Nanobody design against a Streptomyces immunity protein 30 domain-containing protein

Target sequence (possibly one domain of the protein): MIGPKALAPLMDAIVGRALIGSPEEVAGLLDVVLENGDDADTFGVCVVLAELGRVPLQQLFPDAGVGPDTEWCVPPFAVELLAGDPHGLFAVRFLTAHLNGDTDMCAALLRATELGTQDRQESVCALLAHVRGLNHWATWPPPTALPGGTT

Starting nanobody, numbered sequentially along the chain: QVQLVESGGGPVEAGGSLRLSCAASGRTDSILLFAWFRQAPGKEREFLSVLFWRRGSTSIADSVKGRFTMSRDPAKITVYLQMNGLKPEDTAVYYCAALRNPFTDPGDLEDLMDDWGQGTQVTVSS

Here is the predicted structure of the unmutated complex.
């Protein structure tokens, strides 16, 4: 286990690069934290990643209750769309629990990744990928280019 | 599951206008966006427009910008494609599609769509 002072720069790097960095580079930073940190470090990574999803979700679903005094539920579309994808389901459920301030659920979801065939690192990478996807949709279309067109 | 039904196609003279409709039913609360595509004979399917369902914003492909607009009626769970200044090259089958999974990374929109309508024919005579 590396000490708390060694993990803080990695956490700062993850925050700064999660949405804009190379997926491979950010996954590498995640791997270092997950392989060398304890359960609290892993939980902290997941919370940081989930928080990056709040603004994109508010932009895409402005009628959803993601404010501090409202409850945001796992939408029925998430459960049905991600059936058979345990890492994607972890990602959506952790994000939802975090946005609702349900720390006990967040902890339970992460603990469940140690059981069965579910790889914890793949679940955390799925959370990263989902938050990146939300951000890219919220800011779509990309600057200077339009889908399917040339200009 | 979402079912999409297009309507409003048909023959029209060059310079004319049509409004296509796409009515959605089923699990429509899960829709992130609707899109319009078209496919002319012998050509690949072409992206035309997107409407983000909950926030109401739209984006239109450059090839039809200024002539086509997309809108919605939330009460009817329906999106529209208003087509003005129609030209013979607009002759195609027009398709409505929906994307429900917001956790995908944007890429080729056609490959990402979860649900498709049957298409409606638009024929523009000269």
């Amino acid at each position: 286990m590396i000490g708390p002072k060694a993990l803080a720069p990695l956490m700062d790097a993850i925050v700064g690069r999660a949405l804009i960095g190379s997926p491979e580079e950010v996954a590498g930073l995640l791997d270092v934290v997950l392989e060398n940190g304890d359960d609290a470090d892993t939980f902290g990574v997941c919370v940081v990643l989930a928080e990056l999803g709040r603004v994109p979700l508010q932009q895409l679903f402005p009628d959803a209750g993601v404010g501090p005094d409202t409850e945001w539920c796992v939408p029925p579309f998430a459960v049905e769309l991600l059936a058979g994808d345990p890492h994607g389901l972890f990602a959506v459920r952790f994000l939802t629990a975090h946005l609702n301030g349900d720390t006990d659920m967040c902890a339970a979801l992460l603990r469940a990744t140690e059981l069965g065939t579910q790889d914890r690192q793949e679940s955390v990478c799925a959370l990263l990928a989902h938050v990146r996807g939300l951000n890219h949709w919220a800011t779509w279309p990309p600057p200077t280019a339009l889908p399917g067109g040339t200009t | 599951q979402v079912q999409l039904v297009e309507s409003g196609g048909g023959p029209v003279e060059a310079g004319g206008s049509l409004r296509l409709s796409c009515a959605a039913s089923g699990r429509t609360d899960s829709i992130l966006l609707f899109a319009w595509f078209r496919q002319a004979p012998g050509k690949e399917r072409e992206f035309l427009s997107v409407l983000f369902w909950r926030r109401g914003s739209t984006s239109i492909a450059d090839s039809v910008k200024g002539r086509f607009t997309m809108s919605r009626d939330p009460a009817k769970i329906t999106v529209y494609l208003q087509m003005n200044g129609l030209k013979p090259e607009d002759t195609a089958v027009y398709y409505c599609a929906a994307l429900r999974n917001p956790f995908t990374d944007p890429g080729d929109l056609e490959d990402l769509m979860d649900d498709w309508g049957q298409g409606t024919q638009v024929t523009v005579s000269s």

All structures and outcomes here were predicted by a model rather than measured, and real binding may differ.

Step 1. Ser30Ala, in the binder's CDR1, ranked about the same as the starting design. Serine had rested against target Phe77, and alanine did likewise, suggesting that the hydroxyl added little there. Elsewhere, binder framework residue Phe47 picked up a contact with target Trp140. The change was not kept.

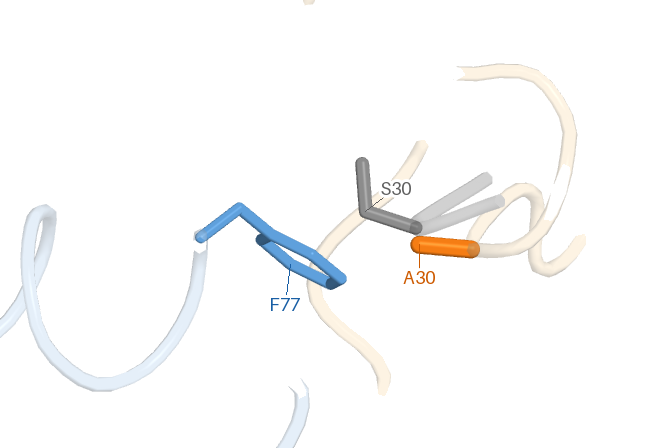
Ser30Ala beside target Phe77, with the old side chain in gray, the new one in orange and the target in blue. These views use one predicted model apiece and draw its polar contacts as dashes; the text goes by what most predictions agree on, which may be fewer bonds.

Step 2. Pro102Val, Asp105Ser and Leu109Met, all in CDR3, were together predicted to diminish binding greatly. Proline had lain against target Phe61, Phe77 and Leu134, whereas valine met Phe77, Ala78, Leu81 and Leu82. Position 105 traded a hydrogen bond with target His136 for a backbone bond to Trp137, and methionine kept leucine's contacts with Trp137 and Trp140. Binder Thr104 lost its backbone bond to target Trp137, and binder Pro106 left Trp140. Removing the rigid proline may have rearranged the loop, but no change was tested alone. The starting design was retained.

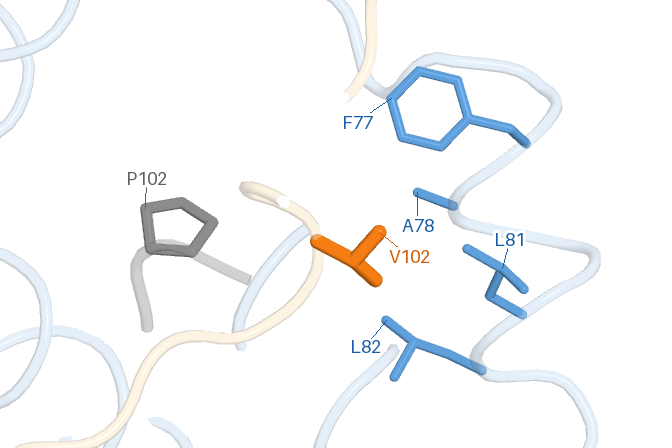
Pro102Val with target Phe77, Ala78, Leu81 and Leu82, the old binder overlaid on the new pose.

Step 3. Phe103Ser, in CDR3, ranked far worse than the starting design and was dropped. The phenyl ring had nestled against Val92, His130 and Leu134 on the target's helices. With serine there, the model could not place the binder reliably. Since this was the only change, the site probably needed nonpolar bulk that a small polar side chain could not supply.

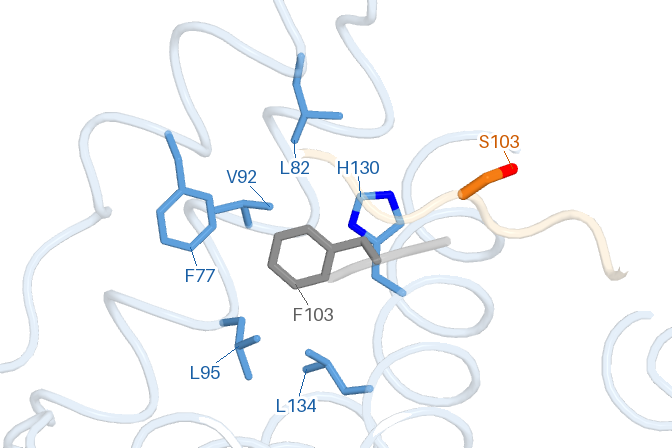
Phe103Ser overlaid on the earlier design's pose, among target residues including Val92, His130 and Leu134.

Step 4. Ser30Val in CDR1, with Phe52Trp and Arg55Phe in CDR2, was predicted to destabilize the complex severely. Binder Ser30 had touched target Phe77, and Phe52 had fitted against target Leu60, Trp137 and Trp140. Arg55 had lain along target Pro62 and hydrogen-bonded to the backbone of Ala138. No dependable arrangement emerged for the variant. Tryptophan may have been too large at 52, and a phenylalanine side chain cannot donate arginine's hydrogen bond, but neither explanation was isolated. All three changes were discarded.

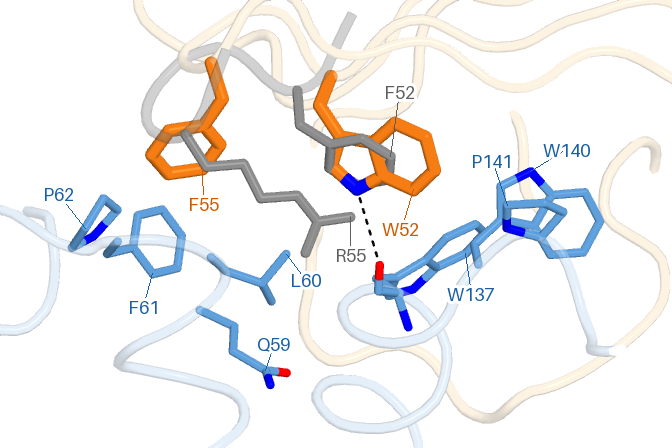
Phe52Trp and Arg55Phe near target Leu60, Pro62, Trp137 and Trp140.

Step 5. Leu32Pro in CDR1, Arg54Gly in CDR2 and Asp105Thr in CDR3 were expected to hurt badly as a set. Leucine had contacted target Leu60, Phe61 and Trp137, arginine had leaned on Phe61 and formed a salt bridge with Asp63, and aspartate had hydrogen-bonded to His136. The variant's placement was too uncertain to show new contacts. Proline restricts a backbone and glycine loosens it, so altered loop shapes may have compounded the loss of those side chains. The starting design remained the best design so far.

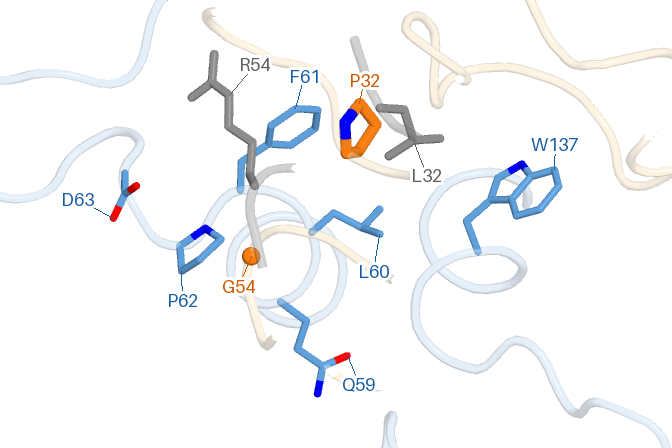
Leu32Pro and Arg54Gly near target Leu60, Phe61, Asp63 and Trp137.

Step 6. Arg100Ser, Thr104Ile and Leu109Ile, all in CDR3, were together predicted to boost binding. Arginine had only grazed target Phe77 and Leu81, and serine made no lasting contact. Position 109 stayed against target Trp137 and Trp140. Thr104 had hydrogen-bonded to target Trp137, whereas isoleucine settled among Phe61, His130, Gly133, Leu134 and Trp137, with a backbone hydrogen bond to His130. The binder shifted: its Pro102 moved from target Phe61 and Leu134 to Pro75, Ala78 and Leu81, and its Phe103 also left Leu134. Filling a largely nonpolar patch with isoleucine was a plausible source of the gain, although the credit belonged to the set. All three changes were carried forward.

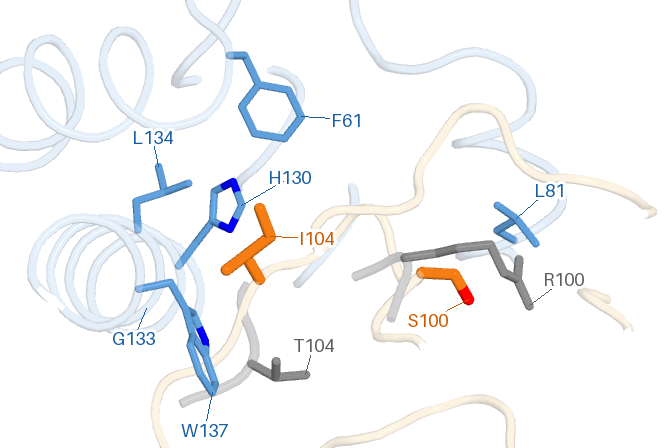
Thr104Ile and Arg100Ser with target Phe61, Leu81, His130, Gly133, Leu134 and Trp137.

Step 7. Asp105Glu, in CDR3, ranked better than the design from step 6. In that design Asp105 had made a backbone hydrogen bond to target Trp137, and glutamate preserved it. Binder Pro102 lost its contact with target Pro75, and binder Phe103 its contact with Ala129. Glutamate carries the same charge on a longer side chain, but the contacts did not explain the improvement. This variant became the best design so far.

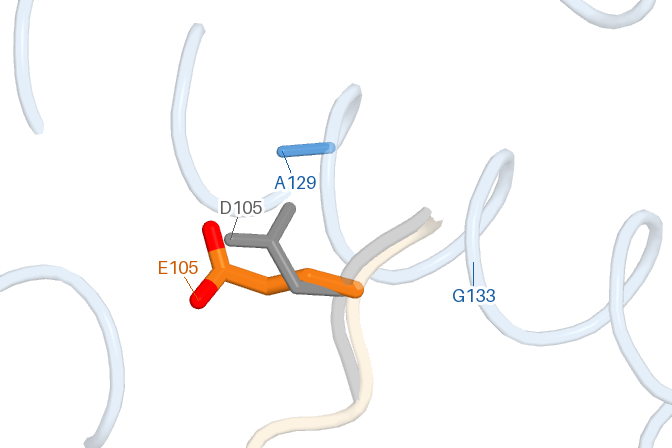
Asp105Glu beside target Ala129 and Gly133.

Step 8. Ser30Val, in CDR1, left the ranking essentially unchanged. Serine had only brushed target Pro75, while valine made fuller contact with Pro75 and Leu81, and binder Phe103 reached target Val92. The added nonpolar contact brought no evident benefit, so, as with alanine earlier, position 30 appeared tolerant. Serine was retained.

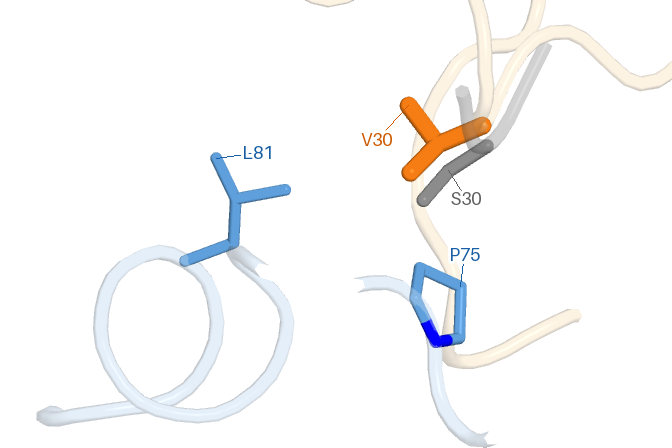
Ser30Val beside target Pro75 and Leu81.

Step 9. Asp29Asn in CDR1, combined with Asn101Arg and Ile104Val in CDR3, ranked far worse than the best design so far. Asp29 had rested on target Pro76 and Phe77, and Asn101 had skimmed target Leu82, but neither replacement held a steady contact. Valine kept the backbone bond to target His130 and touched Gly133, Leu134 and Trp137, yet lacked isoleucine's packing against Phe61 and His130. Binder Ser30 gained target Phe77, while binder Arg55 lost Leu60. The shorter side chain may have underfilled the site at 104, though the other changes could also have been responsible. None was kept.

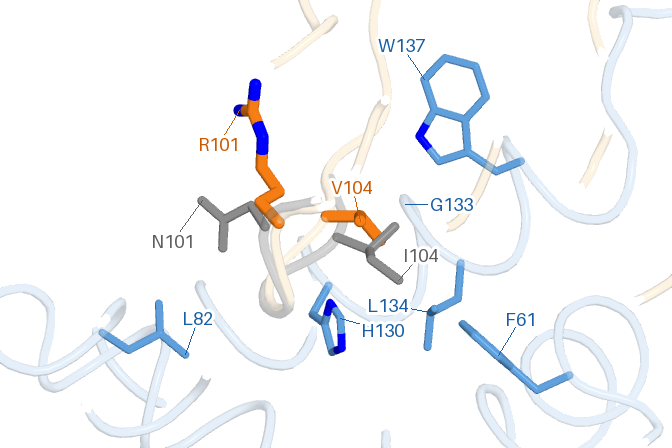
Ile104Val and Asn101Arg with target Phe61, Leu82, His130, Gly133, Leu134 and Trp137.

Step 10. Arg55Phe in CDR2, with Phe103Met and Ile109Met in CDR3, was predicted to diminish binding sharply. Arginine had contacted target Leu60 and Pro62 and bonded to the Ala138 backbone. Phenylalanine had sat among target Leu82, Gly88, Ala91, Ala126 and His130, and isoleucine against Trp137 and Trp140. The model found no trustworthy placement for the variant. Flexible methionine may have been a poor substitute for the flat ring at 103, and losing arginine's hydrogen bond may have added to the cost. The changes were set aside.

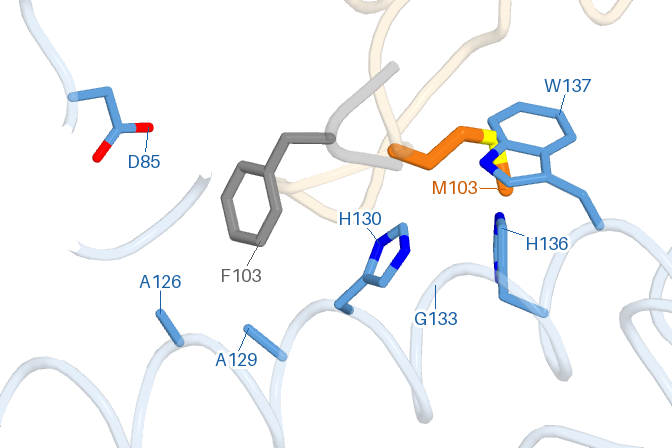
Phe103Met overlaid on the earlier design's pose, with target residues including Asp85, Ala126, Ala129 and His130.

Step 11. Arg54Tyr, in CDR2, was expected neither to help nor to hurt. Tyrosine kept arginine's contact with target Phe61 but gave up the salt bridge to Asp63. Either that charge pair contributed little, as is common near solvent, or the aromatic ring made up for it. Arginine stayed in the design.

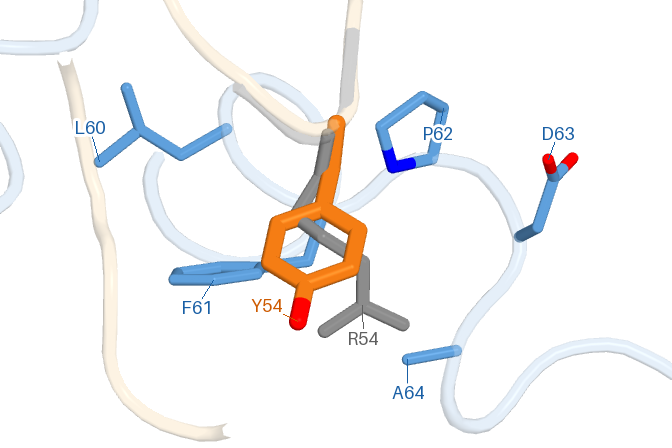
Arg54Tyr beside the target stretch from Leu60 to Ala64, including Phe61 and Asp63.

Step 12. Ser57Glu in CDR2, plus Ile104Thr and Glu105Thr in CDR3, was predicted to destabilize the complex substantially. Position 57 had no stable contact before or after. Threonine at 104 hydrogen-bonded to target Trp137 in place of isoleucine's contacts with Phe61, His130, Gly133 and Leu134, and position 105 lost its backbone bond to Trp137. The binder shifted, bringing its Pro102 onto target Phe61 and its Phe103 onto Val92 and Leu134. Binder Arg27, Asp29 and Arg55 lost their packing with target Phe77, Pro76 and Leu60, respectively. This partly reversed step 6 and fitted a preference for isoleucine at 104, without proving it. The design from step 7 was retained.

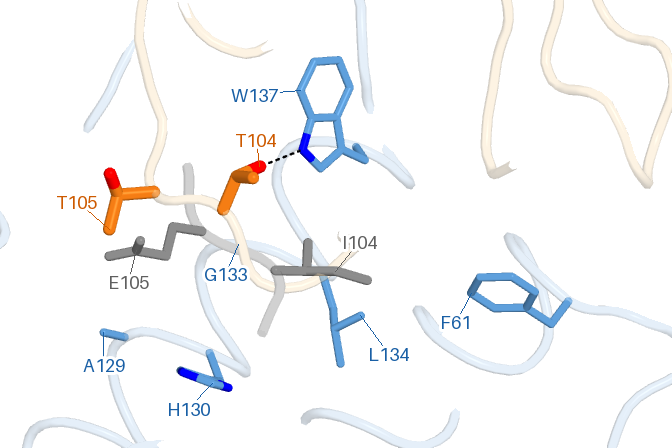
Ile104Thr and Glu105Thr with target Phe61, Ala129, His130, Gly133, Leu134 and Trp137.

Step 13. With Arg27Trp and Leu33Trp in CDR1 and Phe52Ile in CDR2, the design ranked far worse. Arginine had lain on target Phe77 and formed a salt bridge with Glu80, leucine had touched Trp137, and phenylalanine had met Leu60, Trp137 and Trp140. The modelled complex was too uncertain to interpret. A lost charge pair, crowding at 33 and lost aromatic packing at 52 were all possible causes. Nothing was carried forward.

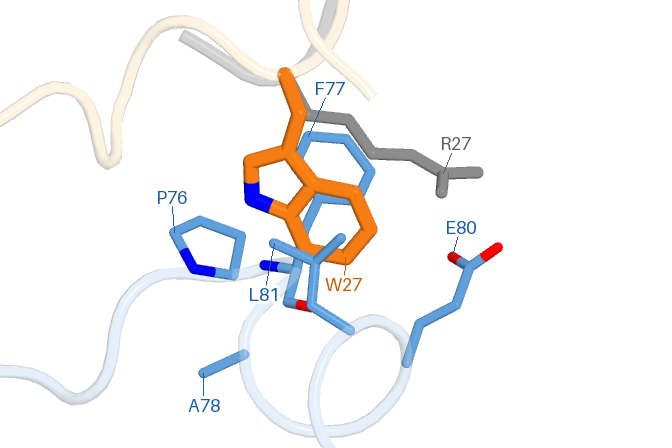
Arg27Trp overlaid on the earlier design's pose, near target Pro76, Phe77, Ala78, Glu80 and Leu81.

Step 14. Asp29Thr, in CDR1, ranked about level with the best design so far. Aspartate had sat against target Pro76 and Phe77, whereas threonine only grazed Pro75 and Phe77. Binder Ser30 and Pro102 gained contact with target Phe77 and binder Phe103 with Val92, while Pro102 left Leu82. These adjustments may have offset the looser contact at 29. The change was not adopted.

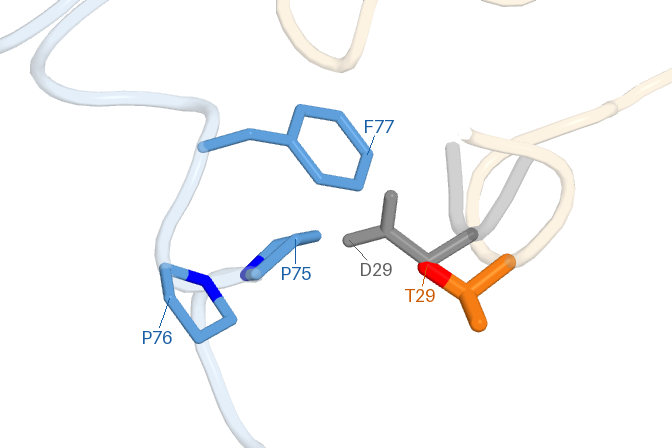
Asp29Thr beside target Pro75, Pro76 and Phe77.

Step 15. Leu112Asn, in CDR3, was predicted to leave binding about the same. Asparagine lay against target Trp137 as leucine had, although binder Ile104 lost its contact with target Phe61. A polar side chain of similar size therefore seemed acceptable at 112. Leucine was retained.

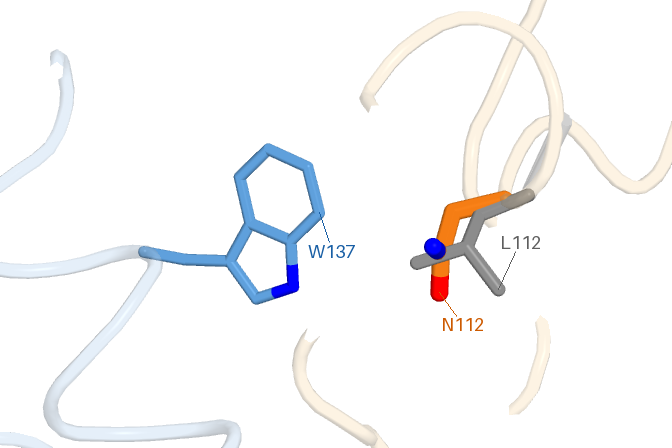
Leu112Asn beside target Trp137.

The best design overall came from step 7. It carried Arg100Ser, Thr104Ile, Asp105Glu and Leu109Ile, ranked far better than the start, and had a confidently predicted interface.

Final sequence: QVQLVESGGGPVEAGGSLRLSCAASGRTDSILLFAWFRQAPGKEREFLSVLFWRRGSTSIADSVKGRFTMSRDPAKITVYLQMNGLKPEDTAVYYCAALSNPFIEPGDIEDLMDDWGQGTQVTVSS

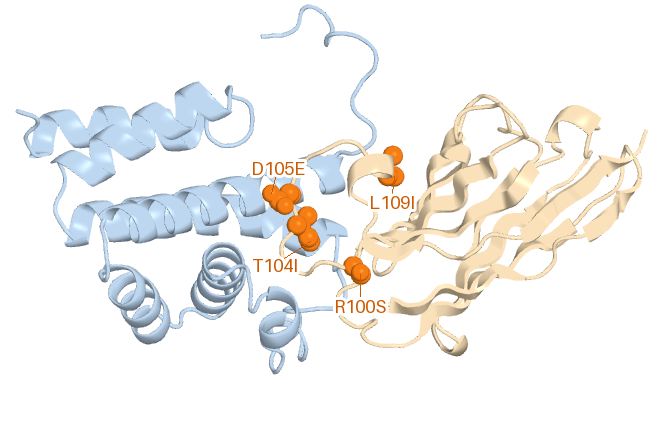
The whole final complex, with the target in pale blue, the binder in pale orange and the side chains that differ from the start as orange spheres.

For this target, the predictions favored a nonpolar CDR3 segment set against the helices. Binder Pro102 met target Ala78, Leu81 and Leu82, the aromatic Phe103 sat among Leu82, Ala91, Ala126 and His130, and the branched Ile104 lay against Phe61, His130 and Leu134. Single changes supported phenylalanine over serine at 103 and glutamate over aspartate at 105. The case for Pro102 and Ile104 rested on combined changes.

The favored design also covered target Trp137 and Trp140 with hydrophobic side chains, including binder Leu32, Leu33, Phe52 and Ile109. Binder Arg55 bonded to the target backbone at Ala138, and binder Arg27 paired with target Glu80. Binder positions 29, 30, 54 and 112 tolerated the single changes tried, without gain. The predictions argued against a small polar residue at 103 and, less certainly, against shrinking 104, replacing Pro102, Phe52 or Arg55, or putting proline or tryptophan into the CDR1 contacts.